# Binding an alanine-rich helix on a Sphingomonas protein

A helix faced with alanine and glycine poses a chemical problem: it offers a binder few large side chains to grip and few polar groups to recognise. Such a helix, bordered by aromatic and charged residues, forms the site considered here on a nuclear transport factor 2 family protein from Sphingomonas. All structures and outcomes below come from prediction, and none from measurement.

Target sequence: MTDTGDHILDRFYGALSRGDVVAVMACCTADVRVWHGFDRILQNRAAAAAGYAAFVAAFPERVVAAVDRQPTPGGCVQQFVLAVRTATGDRRAWPVCIVVRLEDGLIARLDEYVERGASFTPEGALTATCDIEPG

Starting minibinder: GKRFSREEVKEQFAKPREHARKLMEEVLEKDDDFDPEEVEEAYAFALRRLRLYQKEFLREYFDDDRFRR

Structure prediction before any mutation:
Amino acid sequence: MTDTGDHILDRFYGALSRGDVVAVMACCTADVRVWHGFDRILQNRAAAAAGYAAFVAAFPERVVAAVDRQPTPGGCVQQFVLAVRTATGDRRAWPVCIVVRLEDGLIARLDEYVERGASFTPEGALTATCDIEPG
Amino acid sequence: GKRFSREEVKEQFAKPREHARKLMEEVLEKDDDFDPEEVEEAYAFALRRLRLYQKEFLREYFDDDRFRR
């Protein structure tokens, strides 16, 4: 995340990028629920923390880029590019969309839509856009 | 650059398992809201998620599997 903001998701993904799972969970309500379209598991707080710990452990380098966020009555919708370096040193990225509900300024629900099988290799730095120009 | 064997890629995932466990211990030390039974399920969930990532890496790294479509 190169754009520093006041939004709780900027704090959340900043913490995730530096691997600080304690700080990630501090952005969430005590009864937070996290969900991903690829497995449809509704994660309680403990499962969410475990999932982020697994993600941080699996990917030595993590970047959230190209953030575009739109407010909703109960929170926001955010689109971004998630880019990682894999354990073998390769680079992979995904376009991601999340739908978030906030309670008292904290994340109460986070639904993530990402096609895990549609990763791409970012050109240049990990912050590069995912857009493909027509040929 | 070294091209990793299938066994070497699988070995790279032993370190993430221990790292994830340490991160979970850190969270549990600083967050008192967790039920002990939920903690055991959370460790199991972390391991399942790591296996998912390993499977993706094996597929992509060795080009052995294509997308299932």
């Amino acid at each position: 995340m190169t754009d520093t903001g006041d939004h709780i998701l900027d704090r959340f993904y900043g913490a995730l990028s530096r691997g600080d799972v304690v700080a990630v969970m501090a952005c969430c309500t005590a009864d937070v629920r996290v969900w991903h379209g690829f497995d449809r598991i509704l994660q309680n707080r403990a499962a969410a923390a475990a999932g982020y710990a697994a993600f941080v452990a699996a990917f030595p380098e993590r970047v959230v880029a190209a953030v575009d966020r739109q407010p909703t009555p109960g929170g926001c919708v955010q689109q971004f590019v998630l880019a990682v370096r894999t354990a073998t040193g390769d680079r992979r990225a995904w376009p991601v969309c999340i739908v978030v509900r906030l309670e008292d300024g904290l994340i109460a629900r986070l639904d993530e839509y990402v096609e895990r099988g549609a990763s791409f290799t970012p050109e240049g730095a990990l912050t590069a856009t995912c857009d493909i120009e027509p040929g | 650059g070294k091209r990793f064997s299938r066994e070497e890629v699988k070995e790279q995932f032993a370190k993430p398992r221990e790292h994830a466990r340490k991160l979970m211990e850190e969270v549990l030390e600083k967050d008192d809201d967790f039920d002990p039974e939920e903690v055991e399920e959370a460790y199991a969930f972390a391991l399942r998620r790591l296996r998912l990532y390993q499977k993706e890496f094996l597929r992509e790294y060795f080009d052995d599997d294509r997308f299932r479509r």

The 69-residue binder lays two helices against the site. Each trial makes replacements in the incumbent, the best design so far, and is compared with it. Replacements always refer to the binder, and they carry forward only if the variant ranks better.

## 1. Positions 24, 42, 49 and 61

With M24→W, A42→D, R49→N and Y61→N, the variant scores far below the incumbent. Originally, M24 lies against target A49, A50 and A53, binder A42 meets target A46, and R49 pairs with target D39. The variant cannot be placed reliably, so crowding by tryptophan, burial of aspartate and loss of the charge pair are only possible causes.

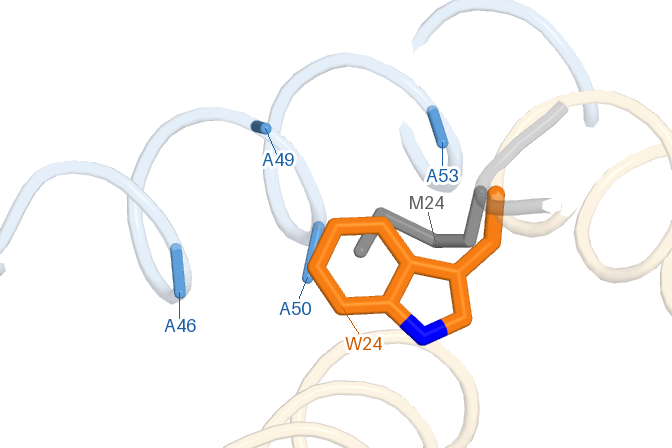
M24→W near target A49, A50 and A53, with the old side chain gray, the new one orange and target residues blue. Throughout, dashed lines are the polar contacts of just the one model drawn; the description keeps to bonds found in a majority of the models.

## 2. Positions 12, 46, 53 and 67

Combining Q12→M, A46→F, Y53→I and F67→S ranks far worse. In the incumbent's second helix, Y53 covers target A54, F55, A58 and F59, while binder A46 faces target A50. No dependable complex emerges. Isoleucine may lack the ring's reach, and phenylalanine may be too bulky at position 46.

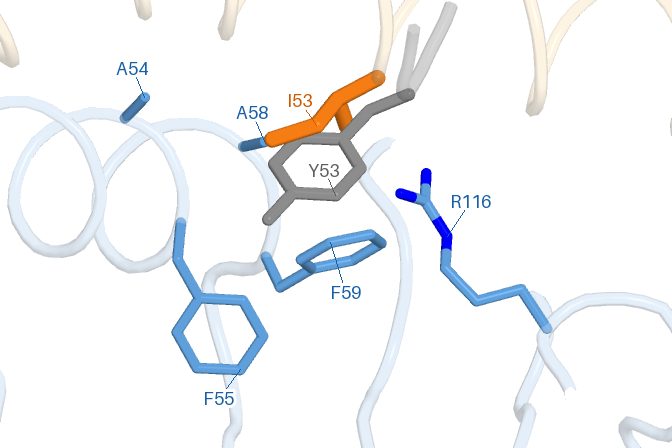
Y53→I beside target A54, F55, A58 and F59.

## 3. Positions 49 and 56

R49→F and E56→Q make the design much less likely to bind, by the model. Salt bridges to target D39 and R116 both disappear. F49 keeps target A54 but loses target F38, and Q56 only grazes target R116. Neutral side chains seem poorly suited to these charged margins, though the two effects cannot be separated.

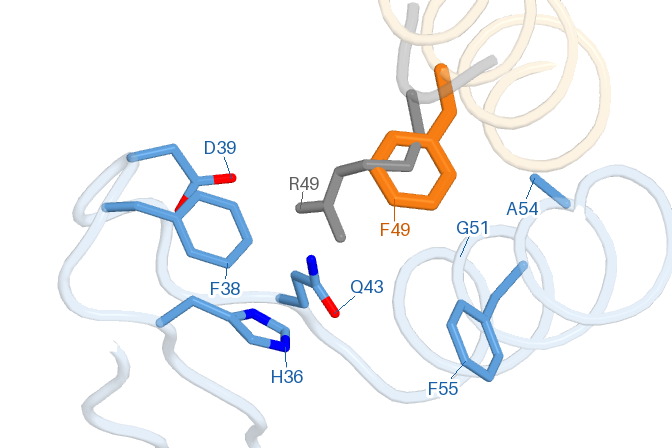
R49→F among target F38, D39 and A54.

## 4. Positions 23 and 46

The pair L23→H and A46→V scores far below the incumbent. L23, on the first helix, normally rests on target A53 and V56, a nonpolar patch that probably suits histidine poorly. Valine also favors helices less than alanine does. With the variant's placement uncertain, neither explanation can be confirmed.

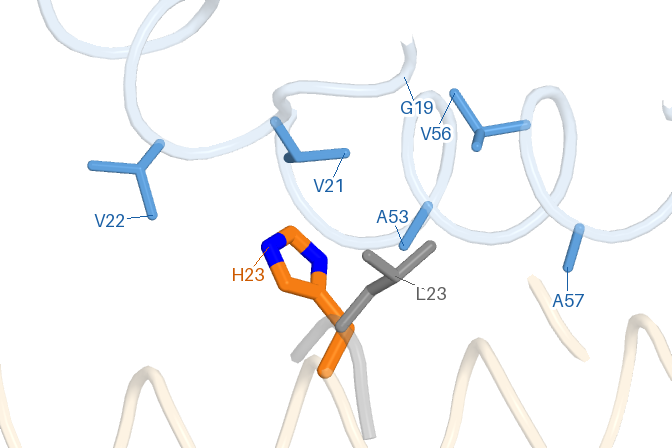
L23→H near target A53 and V56, with the variant laid onto the earlier pose.

## 5. Positions 9, 24, 45 and 56

A far worse ranking follows V9→I, M24→I, F45→V and E56→Y. I24 still reaches target A50 and A53, but V45 gives up the ring's contacts with target I41, Q43, A47 and G51. Tyrosine at 56 abandons the salt bridge to target R116. Either loss could contribute.

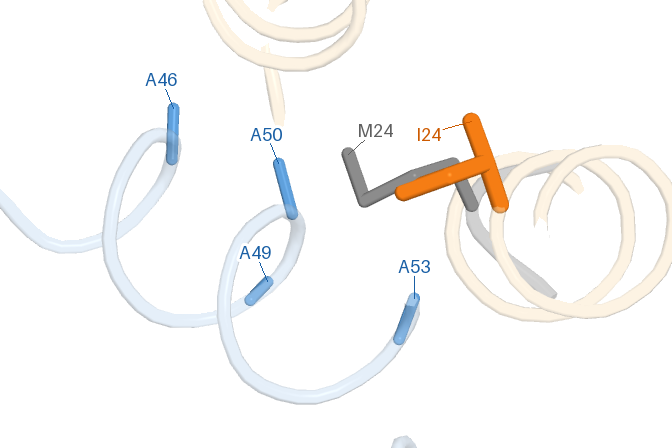
M24→I facing target A49, A50 and A53.

## 6. Positions 56 and 60

Together, E56→S and E60→Y rank worse. The glutamates pair with target R116 and R92 respectively, and E60 also hydrogen-bonds to target S119. These links vanish, while binder Y61 gains a hydrogen bond to target T88. The result suggests that the arginines favor acidic partners.

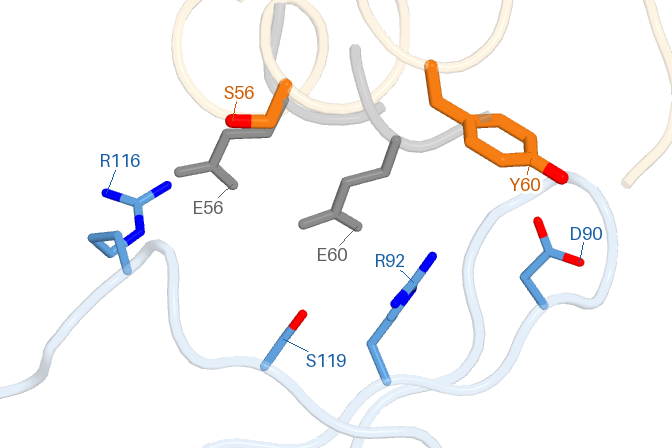
E60→Y and E56→S near target R92, R116 and S119.

## 7. Positions 24 and 27

With M24→L and V27→M, the design scores above the incumbent and succeeds it. Leucine preserves the contacts with target A49, A50 and A53. The longer M27 keeps target V21 and V22 and extends to target M25 and A49. Broader nonpolar coverage may explain the gain, but neither replacement is tested alone. Both carry forward.

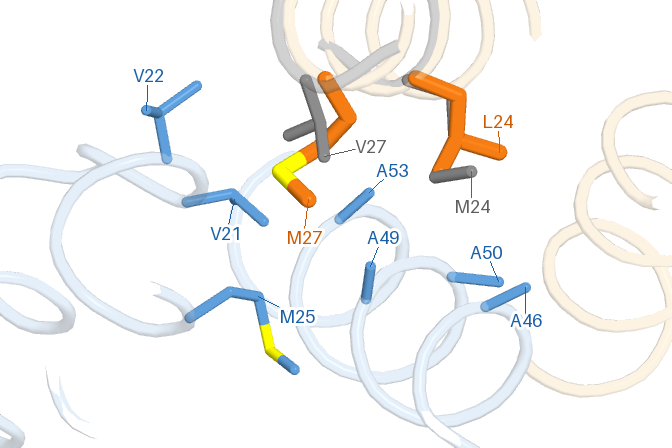
M24→L and V27→M against target V21, V22, M25 and A49.

## 8. Positions 33 and 49

The model rates the variant carrying D33→L and R49→Q less likely to bind. Loop residue 33 touches target A30 and R45 in either form. Glutamine, however, loses the arginine's contacts with target F38 and D39 and only brushes target A54, making position 49 the likelier cause.

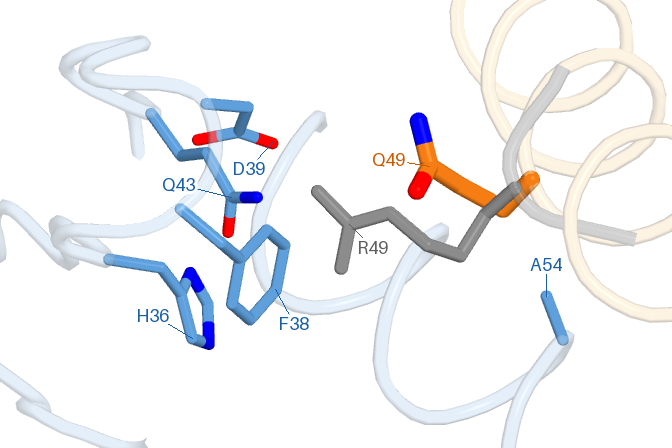
R49→Q beside target F38, D39 and A54.

## 9. Positions 12, 38, 52 and 53

Q12→R, E38→G, L52→A and Y53→M jointly score below the incumbent. R12 gains a hydrogen bond to the backbone of target A87. Against that, G38 loses target N44 and A46, A52 loses target F38, and M53 loses target F55 and R116. Thinning the second helix's contacts apparently outweighs the new bond.

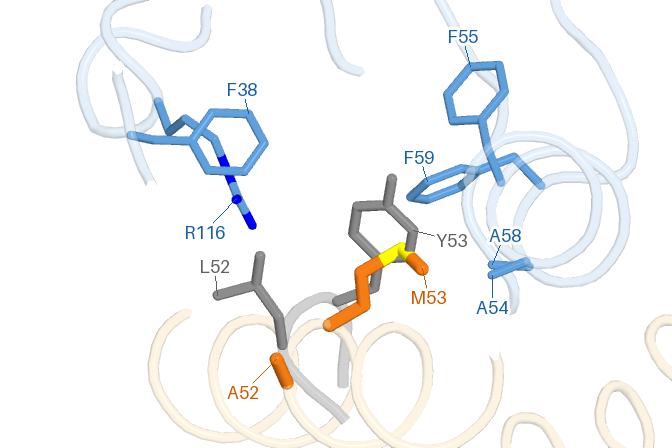
Y53→M and L52→A near target F38, F55, F59 and R116.

## 10. Positions 46 and 49

Pairing A46→L with R49→A ranks far worse. The model finds no trustworthy arrangement for this variant. Alanine can reproduce neither the arginine's reach to target F38 nor its charge opposite target D39. The effect of leucine, at a position facing target A50, cannot be separated here.

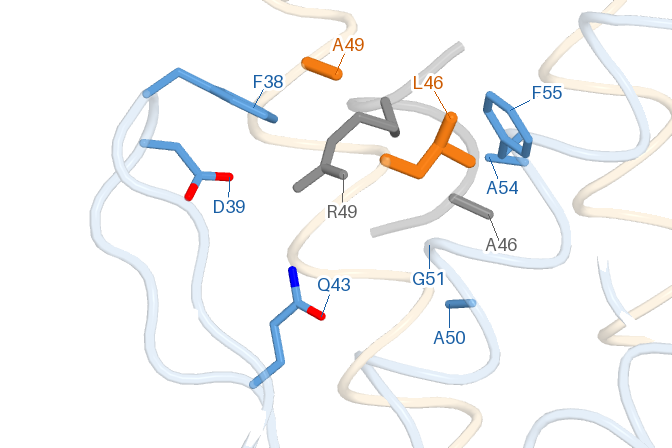
R49→A and A46→L near target F38, D39 and A50, with the variant laid onto the earlier pose.

## 11. Positions 1, 16, 27 and 46

G1→S, P16→A, M27→V and A46→L yield a design more likely to bind, by the model, and all four carry forward. The contacts do not readily explain this. S1 stays off the target, A16 loses target A58, V27 loses target M25, and L46 only skims target A50 and A54.

Removing proline may regularise the first helix, where A20 now meets target A53. Since leucine is evidently tolerated at 46, R49→A becomes the stronger suspect in trial 10.

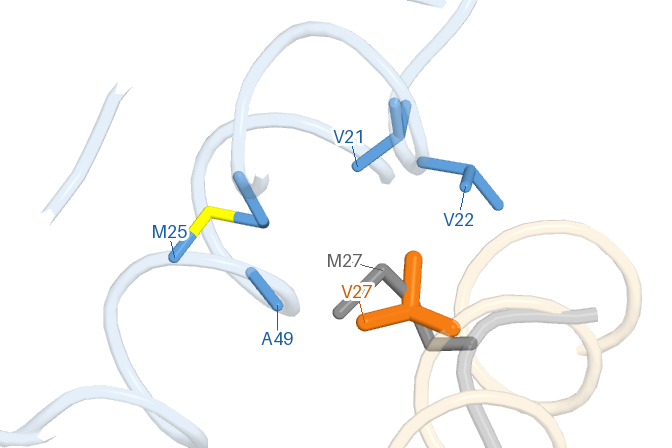
M27→V beside target V21, V22, M25 and A49.

## 12. Positions 16, 26, 48 and 57

The variant with A16→R, E26→Y, R48→L and F57→N scores far below the new incumbent. Beforehand, A16 sits on target A57, E26 on target V22, R48 on target I41, and F57 on target T86 and T88. Arginine and asparagine may disrupt nonpolar packing, but without a reliable complex the cause stays open.

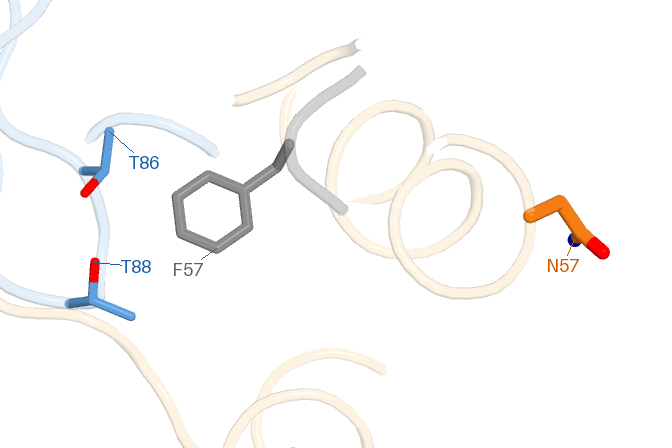
F57→N near target T86 and T88, with the variant laid onto the earlier pose.

## 13. Positions 16, 19, 26 and 56

Introducing A16→L, H19→I, E26→M and E56→Q gives a far worse ranking. Both A16 and H19 face target A57, so reshaping them could disturb the first helix's fit. Glutamine removes the charge opposite target R116, as in trial 3. The variant's position is too uncertain to distinguish these effects.

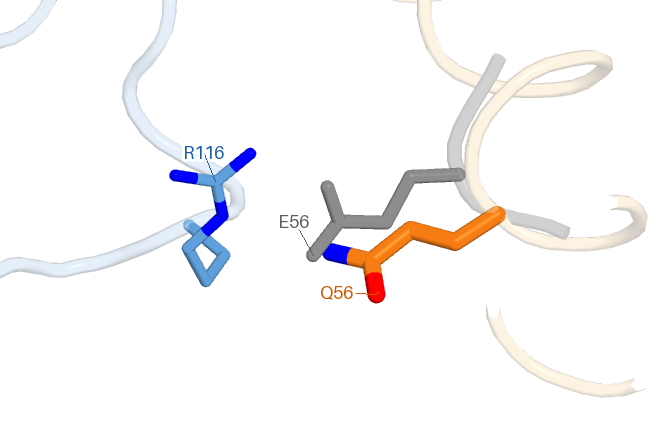
E56→Q near target R116, with the variant laid onto the earlier pose.

## 14. Positions 20, 45, 60 and 66

After A20→G, F45→I, E60→P and R66→E, the model finds binding less likely. I45 contacts target A47 and A50, a narrower patch than the ring covers. P60 loses target R92 and S119, and E66 loses a hydrogen bond to that serine's backbone. Glycine and proline may also destabilise their helices.

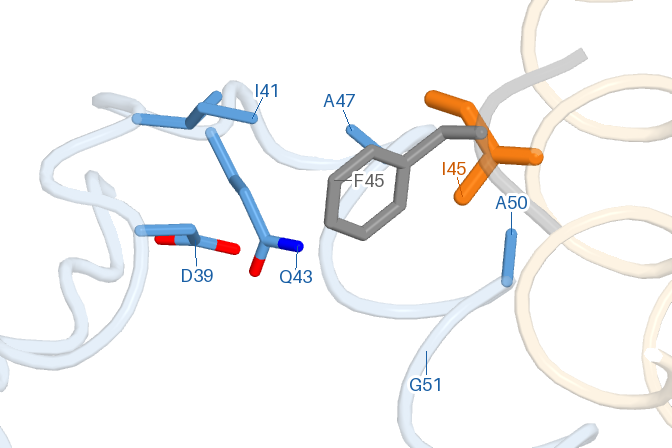
F45→I among target I41, Q43, A47 and A50.

## 15. Positions 24 and 38

L24→I with E38→Y scores about level with the incumbent, which stays. Isoleucine retains target A49 and A50 and adds target A53, while binder V27 loses target V22 and A49. Residue 38 remains peripheral. The packing seems to be redistributed without net benefit.

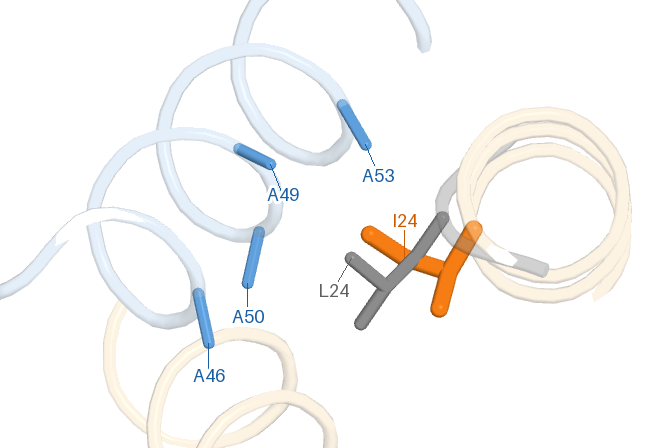
L24→I facing target A49, A50 and A53.

## 16. Positions 34, 42, 57 and 67

The set F34→Q, A42→Q, F57→L and F67→Y ranks far worse. Q42 hydrogen-bonds to the backbone of target A47, but the binder shifts. Residue 34 leaves target R45 and A46, residue 67 leaves target R92 and F120, and binder D31 loses its salt bridge to target R45. Extra bulk at 42 or lost loop packing could drive the displacement.

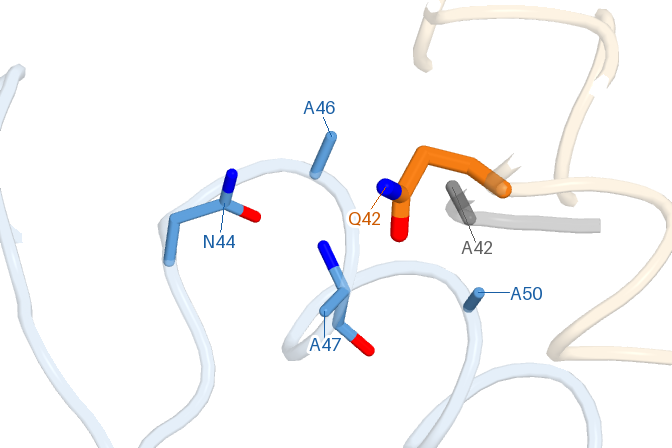
A42→Q beside target N44, A46, A47 and A50.

## 17. Positions 4, 20, 34 and 53

By the model, F4→A, A20→V, F34→M and Y53→L leave the design much less likely to bind. The first three positions keep their partners, whereas L53 loses target A54, F55, A58, F59 and R116. This points to the missing ring, although the trial does not isolate it.

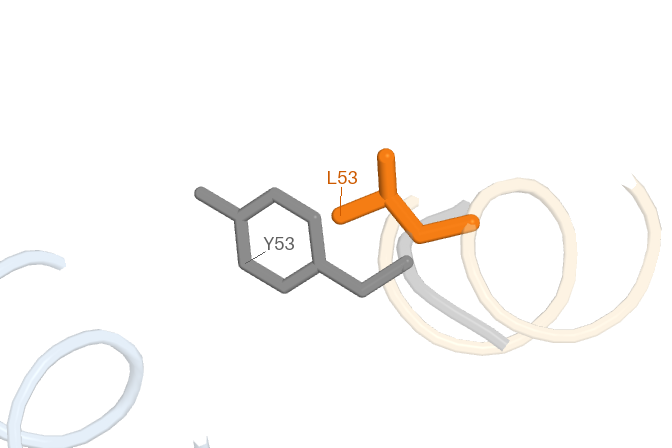
Y53→L, with the old binder laid onto the new pose.

## 18. Positions 45 and 57

F45→N and F57→L leave the ranking about unchanged and are not retained. N45 trades broad packing for contact with target A47 and a hydrogen bond to its backbone, while L57 covers target T86, A87 and T88. The salt bridge to target D39 passes from binder R49 to R48, which may compensate. Neither ring appears indispensable.

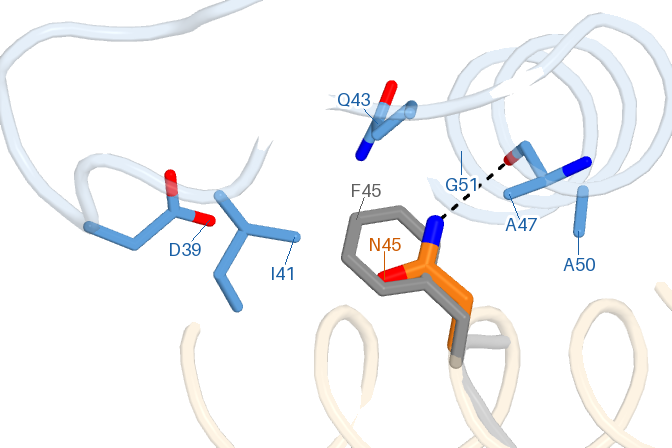
F45→N near target D39, I41, Q43 and A47.

## 19. Positions 28, 45, 53 and 67

With L28→M, F45→L, Y53→F and F67→D, the variant roughly ties with the incumbent and does not replace it. F53 preserves all the tyrosine's partners, suggesting that the ring matters more than the hydroxyl. L45 keeps target Q43 and A47, and D67 loses target R92 and F120 without evident net cost.

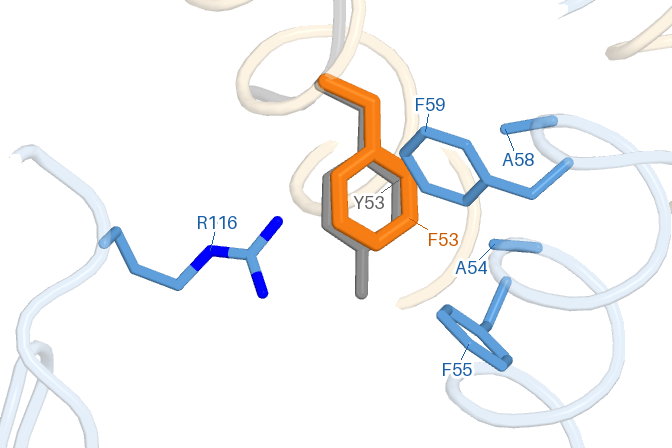
Y53→F against target A54, F55, A58, F59 and R116.

## The resulting design and the target's preferences

The best design comes from trial 11 and ranks far better than the start, with a confidently predicted interface. It carries G1→S, P16→A, M24→L and A46→L, position 27 having returned to valine.

Final sequence: SKRFSREEVKEQFAKAREHARKLLEEVLEKDDDFDPEEVEEAYAFLLRRLRLYQKEFLREYFDDDRFRR

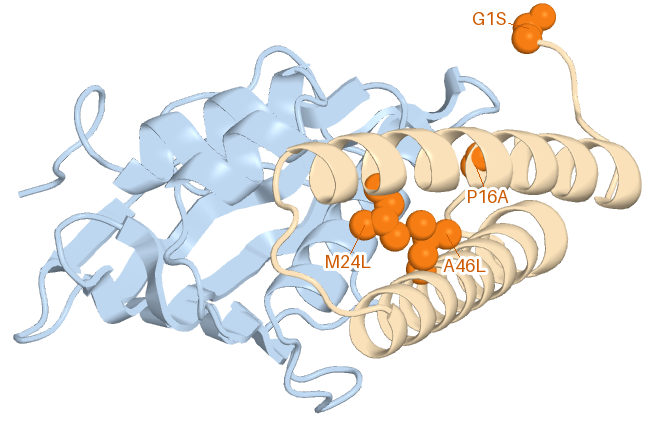
The final complex, with the target pale blue, the binder pale orange and side chains that differ from the start as orange spheres.

On the first helix, the predictions favor medium-sized nonpolar side chains at binder positions 23, 24 and 27, against the target's alanines and valines. The best design has alanine at 16, 20 and 42. Variants placing large or branched residues there rank far worse, though always alongside other replacements.

On the second helix, they favor an aromatic ring at 53 against target F55 and F59, arginine at 49 beside target F38 and D39, and glutamates at 56 and 60 opposite target R116 and R92. Binder positions 45 and 57 are more permissive: both can accommodate leucine, and 45 also asparagine.

The changes to avoid, on these predictions, are neutralising those charged positions, removing the ring at 53, and accepting a new hydrogen bond at the price of widespread lost packing.